Reshaping a minibinder for a polyketide cyclase

The target, a polyketide cyclase from Alphaproteobacteria: MARVAKEIDVGASPKRVWDSLVQFEGYGAWTQAARIRGELKPGGKMDYGILLRRGRISPFYFNLPGNVVALEPLGLISWEAGLRRVLLMEFAIHISPRLDGARVLQSVEVSGPMARVIGRHLGRLFGAHFDCISGDLQERFGGGSQFNGRRRGKPLRVSQP

The starting design, a 90-residue minibinder: DEEIDEEFKKDFEIMLKFVEKIENKNSPKVKKKIRKELKKFEKQFDEIEEEEEEEEDGEDDSLYRLSVKIFAAMKFLDAIFDIIEEAEEQ

This is the structural model for those sequences.
Amino acid sequence: MARVAKEIDVGASPKRVWDSLVQFEGYGAWTQAARIRGELKPGGKMDYGILLRRGRISPFYFNLPGNVVALEPLGLISWEAGLRRVLLMEFAIHISPRLDGARVLQSVEVSGPMARVIGRHLGRLFGAHFDCISGDLQERFGGGSQFNGRRRGKPLRVSQP
Amino acid sequence: DEEIDEEFKKDFEIMLKFVEKIENKNSPKVKKKIRKELKKFEKQFDEIEEEEEEEEDGEDDSLYRLSVKIFAAMKFLDAIFDIIEEAEEQ
């Protein structure tokens, strides 16, 4: 079994983060790392596309078909994919409030007979994927820096409030 | 990076032994189907290692090559289990 988790802080409310994550058709406005299609309800089908290569003509995505497992508005999206007799990949995105924004935790847990064989390689892949999503969220919403954010739009390292 | 390639090769060998065990527990007809899929996978795997994407952003990306190998292996395993399930229905 292998588990990878990546956590960031962003300068937007849990509601704004949630709205970006669940509006699948709007992902292209803020990230090229993922394309998602599906039914946002427990048991709904979900097709999670991971960017493997940027092409000059078109990007190449690998689609992971699966199902939504849990949905807690403003707090949790979880889904599963993979080969149940061989591999199960359980994905989750947790959103929690912070004083001036939200914390976003992305995770995947890989289990099954082949998890010991493939799990660490999947962990590296999903870790890099989560880093891309995290960076795109921080670019969209700010956060993850130590600057005082009372004056949005100013360059970094302005005076403290 | 070179350590990642070596780790994958070792894990790839373990995967092949797992498939060999499945092959040996099945009829000669199922063995033949599994061997056909294995040869197809090996050909795909060799093609992945020979392919270069020097014109892509980020240049030579070892993580990209690893990801394609991982997903090819997953599709291969899925095909093996399809063969087993078909045989069990007979």

The target's site is largely hydrophobic. Its strands supply L52, F60, F62, L83, V86 and L87, and a helical stretch adds M114, V117, I118, L122 and L125. Its polar groups include H121, R53, R84, R85, R120 and R124. The binder meets this surface with helices 1 and 3.

All structures and effects on binding here are computed, presumably sensible estimates but not measurements. Each trial makes replacements in the current lead, the best binder design so far, and they carry forward only if the prediction improves.

Q: Is the D11E, F18L, F71I variant a poorer binder than the starting design?

A: Yes, it is predicted to be poorer. Originally, binder D11 pairs with target R120 and hydrogen-bonds to H121, while binder F18 meets target M114 and binder F71 meets target F62 and L125. The variant cannot be placed reliably, so the cause stays unclear.

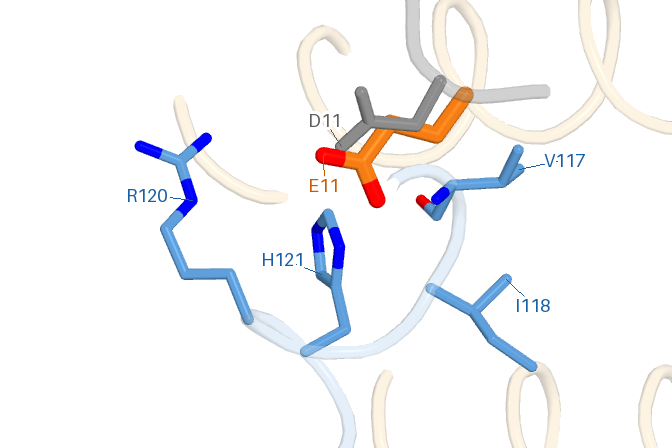
D11E beside target V117, R120 and H121, with the old side chain gray, the new one orange and target residues blue. In every panel, a dashed line is a polar contact in that particular model; a bond that most other predictions lack is treated as absent in the text.

Q: Is the F71Y, L77M variant worse at binding than the current lead?

A: No, they are comparable in the prediction. Binder position 71 keeps target F62 and exchanges L125 for F60, while binder position 77 moves from target M114 to V86. Preserving a ring and a nonpolar chain may make these even trades.

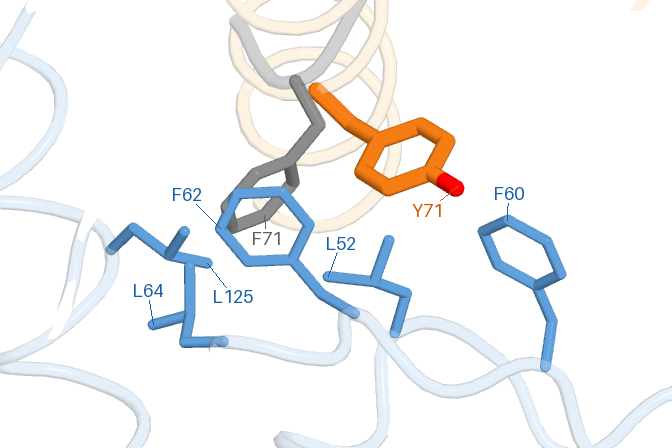
F71Y among target L52, F60, F62 and L125.

Q: How does the Y64F, L66I variant fare?

A: About equally, as modelled. Without its hydroxyl, the binder's ring at 64 still lies against target L52 and R53 and adds F60. Binder position 66 gives up only a glancing touch on target H121.

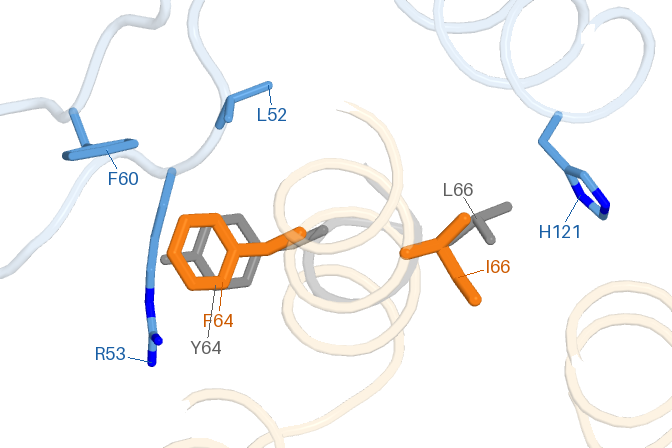
Y64F and L66I with target L52, R53, F60 and H121.

Q: How would you characterise the impact of M15F and F81M on the bound state?

A: It is predicted to be stabilised, and this becomes the current lead. Binder F15 keeps target M114, perhaps offering it a broader surface, while binder M81 keeps target V86 but releases R85. That arginine's salt bridge passes from binder E85 to E88, and binder F18 and L77 gain target P113 and L83 respectively. Neither replacement can be credited alone.

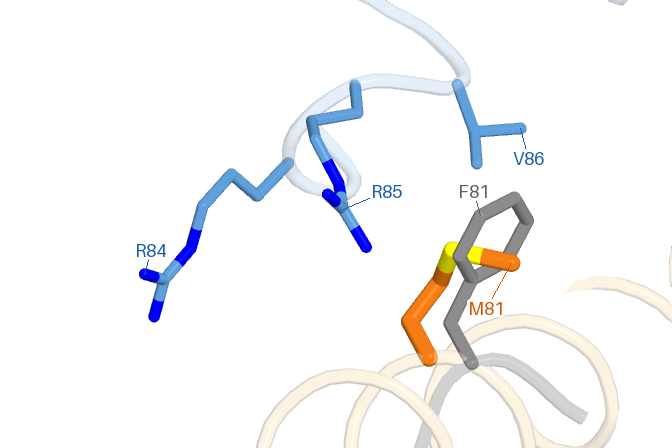
F81M beside target R84, R85 and V86.

Q: Would dropping the I4H, Y64F, I70L variant mean missing a better binder?

A: Yes, it is expected to bind better and becomes the current lead. Binder L70 adds target I118 to H121 and L122, so leucine's shape may suit this patch. Binder H4 still meets target R124, and binder F64 retains target L52 and R53, though without the hydrogen bond to R53. Binder M81 also reaches target R85. The individual contributions cannot be separated.

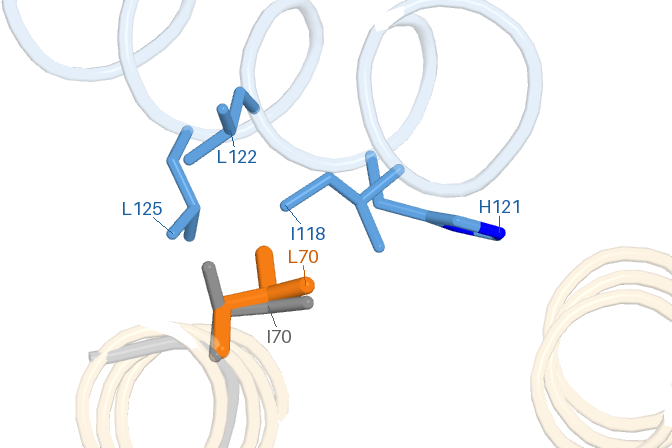
I70L with target I118, H121, L122 and L125.

Q: Does the S67N, A72Y variant gain or lose affinity?

A: It gains predicted affinity, and both replacements carry forward. Binder N67 meets target L52 and L125 as serine did, and binder Y72 grazes target F60, where alanine had no lasting contact. Binder V68 and F71 now also reach target F60, and binder L70 reaches target F62. Fuller cover of these rings may outweigh contacts lost at target V117 and R85.

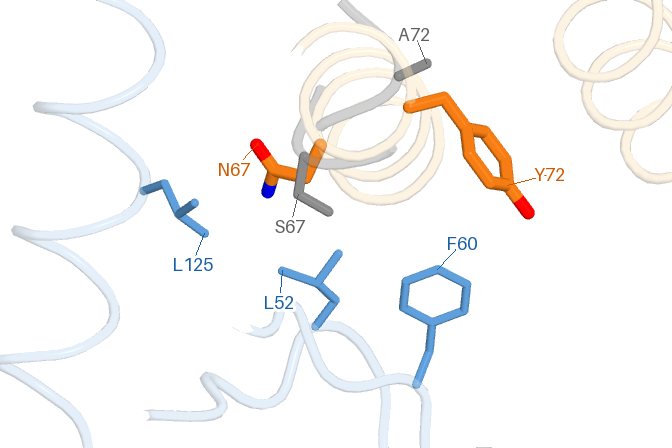
S67N and A72Y with target L52, F60 and L125.

Q: Is the I14K, N26Q, F45Y variant a poorer binder than the current lead?

A: No, it is predicted to be better and takes over as the current lead. Binder K14 rests on target V117 as isoleucine did, presumably through its hydrocarbon stem. Binder positions 26 and 45 have no regular target partner before or after, and binder E55 loses a salt bridge to target R53. The contacts do not explain the gain.

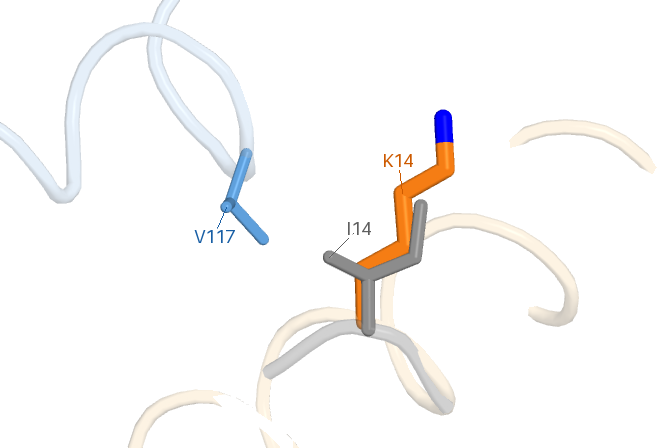
I14K beside target V117.

Q: Is the F18Y, F71L variant worse at binding?

A: Yes, worse in the prediction. Binder Y18 keeps target P113 and M114 but loses V86. Binder L71 keeps target F62 but trades F60 for L52 and L125, and binder L70 leaves target F62. Reduced packing on the target's rings could be responsible, as could the added hydroxyl in a nonpolar patch.

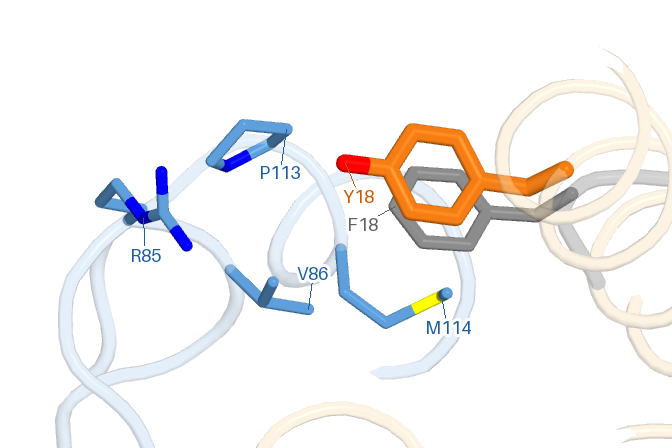
F18Y with target V86, P113 and M114.

Q: Briefly, how does the D1S, F71L, M74V variant fare?

A: Far worse, as modelled. Binder L71 again gives up target F60. Binder M74 spans target L83, L87 and M89, whereas valine meets L87 and L122; it is probably too short for that span, and it favors helices less. Binder position 1 remains outside the interface.

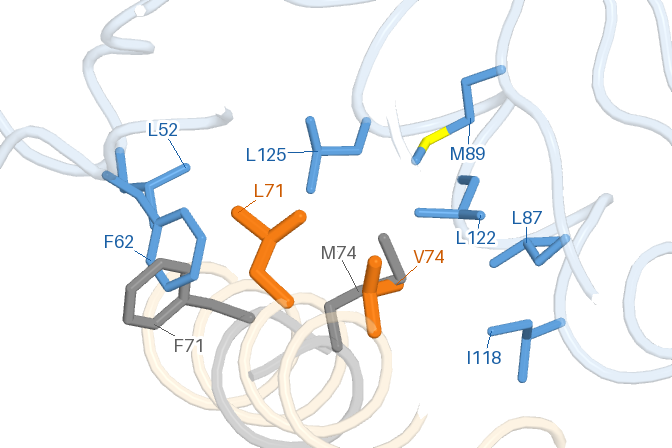
M74V and F71L with target F62, L87, M89 and L122.

Q: What impact do E52Y and D78N have on the bound state?

A: Its computed stability is about the same. Binder Y52 brushes target R53 and F60, where glutamate had no settled partner. Binder N78 lies against target L83 just as aspartate did, suggesting that this contact needs no charge.

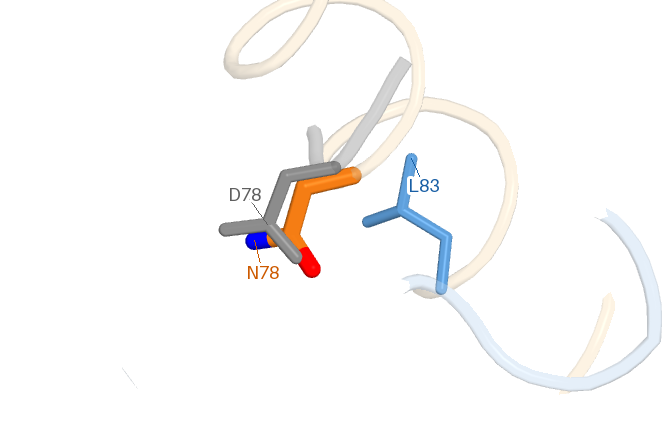
D78N beside target L83.

Q: Would dropping the F8L, S27P, F71L variant mean missing a better binder?

A: No, predicted binding declines steeply. Binder position 8 keeps target H121, but binder E7 loses it. Binder L71 leaves target F60, and although binder Y72 settles against target F60 and F62, that apparently does not compensate. Binder position 27, in a loop, stays off the target, so any effect of proline would be indirect.

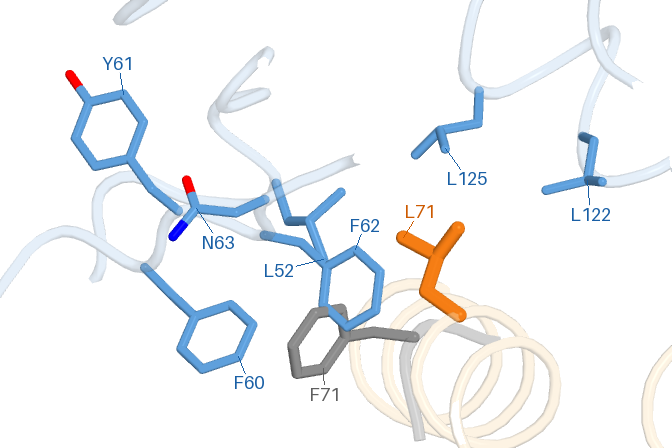
F71L among target L52, F60, F62 and L125.

Q: Does the F18Y, L77K variant gain or lose affinity?

A: It loses a great deal of predicted affinity, and the binder shifts. Binder position 18 lets go of target V86, P113 and M114, while binder K77 keeps target M114 but loses L83. A charge and a hydroxyl are probably costly on this oily surface, where they would have to shed water.

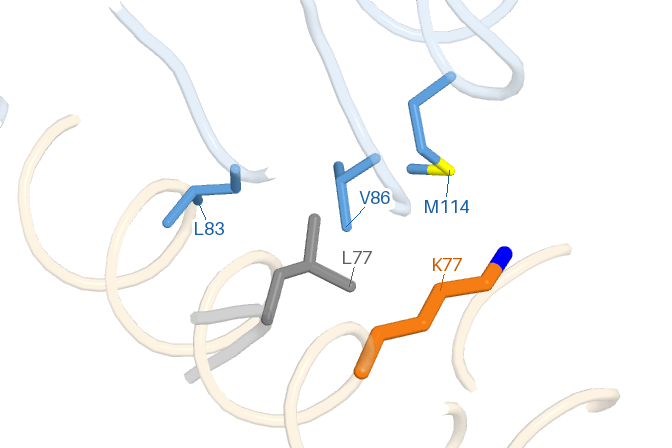
L77K with target L83, V86 and M114.

Q: Is the D11G, N67D variant a poorer binder than the current lead?

A: Yes, far poorer in the prediction, with no dependable bound arrangement. In the current lead, binder D11 hydrogen-bonds to target H121 and binder N67 touches target L52. Glycine removes that bonding group and may loosen helix 1, while aspartate may put a charge beside leucine.

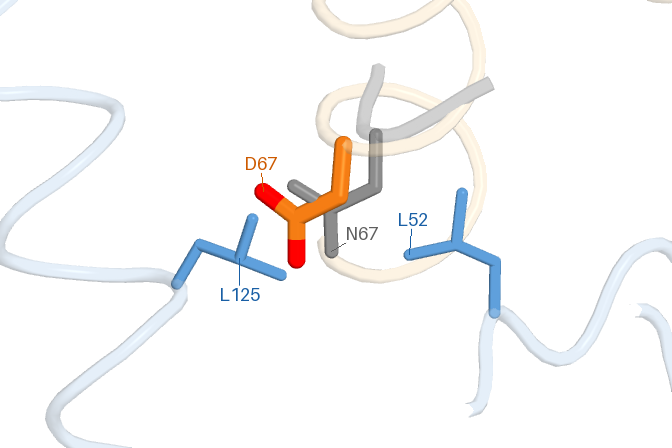
N67D with target L52 and L125.

Q: Is the F8L, F71L, D82E variant worse at binding?

A: Yes, it is modelled as much worse, and the binder sits differently. Binder L8 loses target H121, and binder L71 again exchanges target F60 for L52 and L125. Binder position 82, previously free, only skims target R84. Binder K14 and F18 lose target V117 and V86 respectively, suggesting that helix 1 is less well seated.

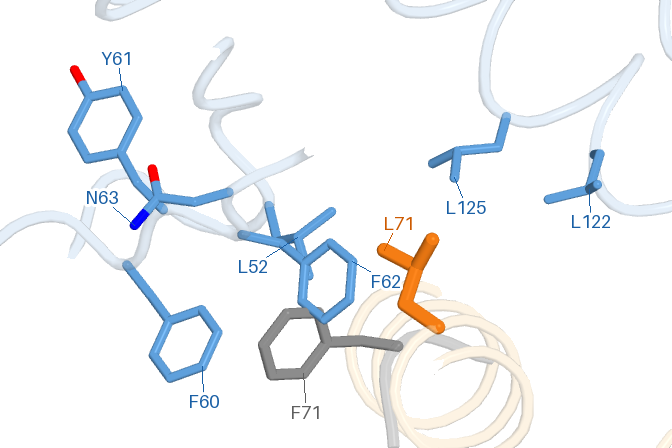
F71L with target L52, F60, F62 and L125.

Q: How does the F8L, F71M, D78L variant fare?

A: It is predicted to fare worse. Binder L8 keeps target H121, binder M71 keeps target F60 and F62 and adds L52, and binder position 78 moves from target L83 to P65. Binder E7 loses packing against target R120 and H121. Merely reaching both target rings may not substitute for an aromatic side chain, though the other replacements could account for the decline.

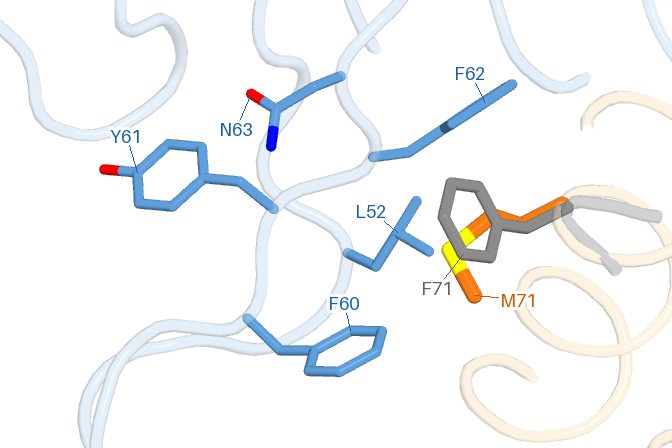
F71M among target L52, F60 and F62.

Q: How would you characterise the impact of N67D, L70Y and E85I on the bound state?

A: It is predicted to be strongly destabilised, and the binder moves. Binder Y70 keeps target I118 and H121 but loses F62 and L122, perhaps through excess bulk. Binder I85 touches target R85 but forfeits the salt bridge to R84. Binder D67 gains a hydrogen bond to target H121 and a salt bridge to R124, so new polar contacts do not guarantee a better design.

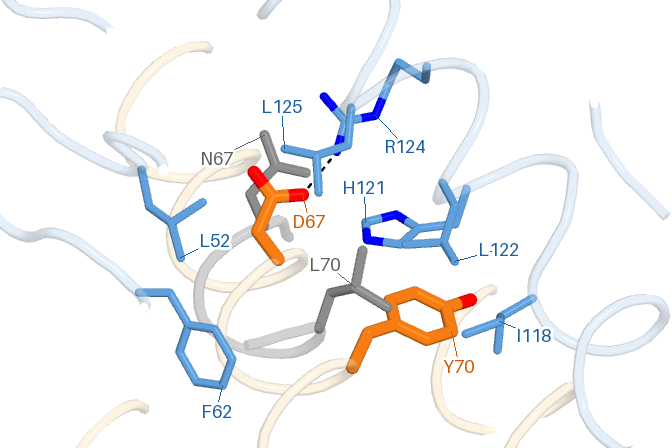
L70Y and N67D with target F62, I118, H121, L122 and R124.

The best design carries I4H, I14K, M15F, N26Q, F45Y, Y64F, S67N, I70L, A72Y and F81M. It has a confidently modelled interface and is predicted to bind far better than the start.

Its sequence: DEEHDEEFKKDFEKFLKFVEKIENKQSPKVKKKIRKELKKFEKQYDEIEEEEEEEEDGEDDSLFRLNVKLFYAMKFLDAIMDIIEEAEEQ

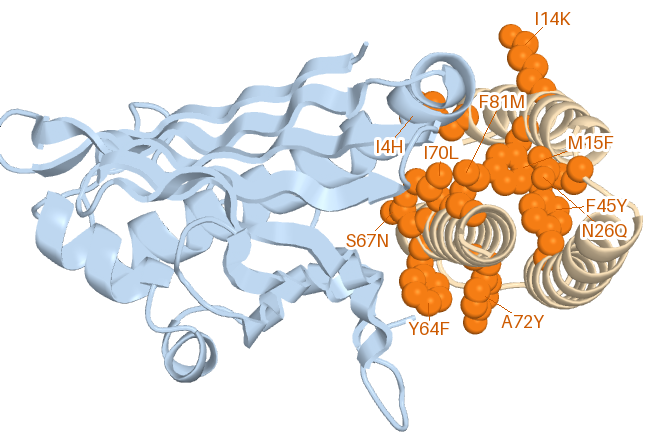
The final complex, with the target pale blue, the binder pale orange and side chains that differ from the start as orange spheres.

What does this target want? Because replacements come in groups, each preference is an inference. The predictions favor a hydrophobic face on binder helix 3: an aromatic ring at 71 for target F60 and F62, leucine at 70 for target F62, I118 and L122, and methionine's reach at 74 for target L83, L87 and M89. Binder F64, V68, L77 and M81 extend that face, and binder F15 and F18 cover target M114 from helix 1.

Around this core, they favor acidic partners: binder D11 for target H121, and binder E7, D61, E85 and E88 for the target's arginines. They disfavor designs that remove the binder's rings at 8 or 71, replace its F18 or D11, shorten 74, enlarge 70 to tyrosine, or put a charge at 67 or 77.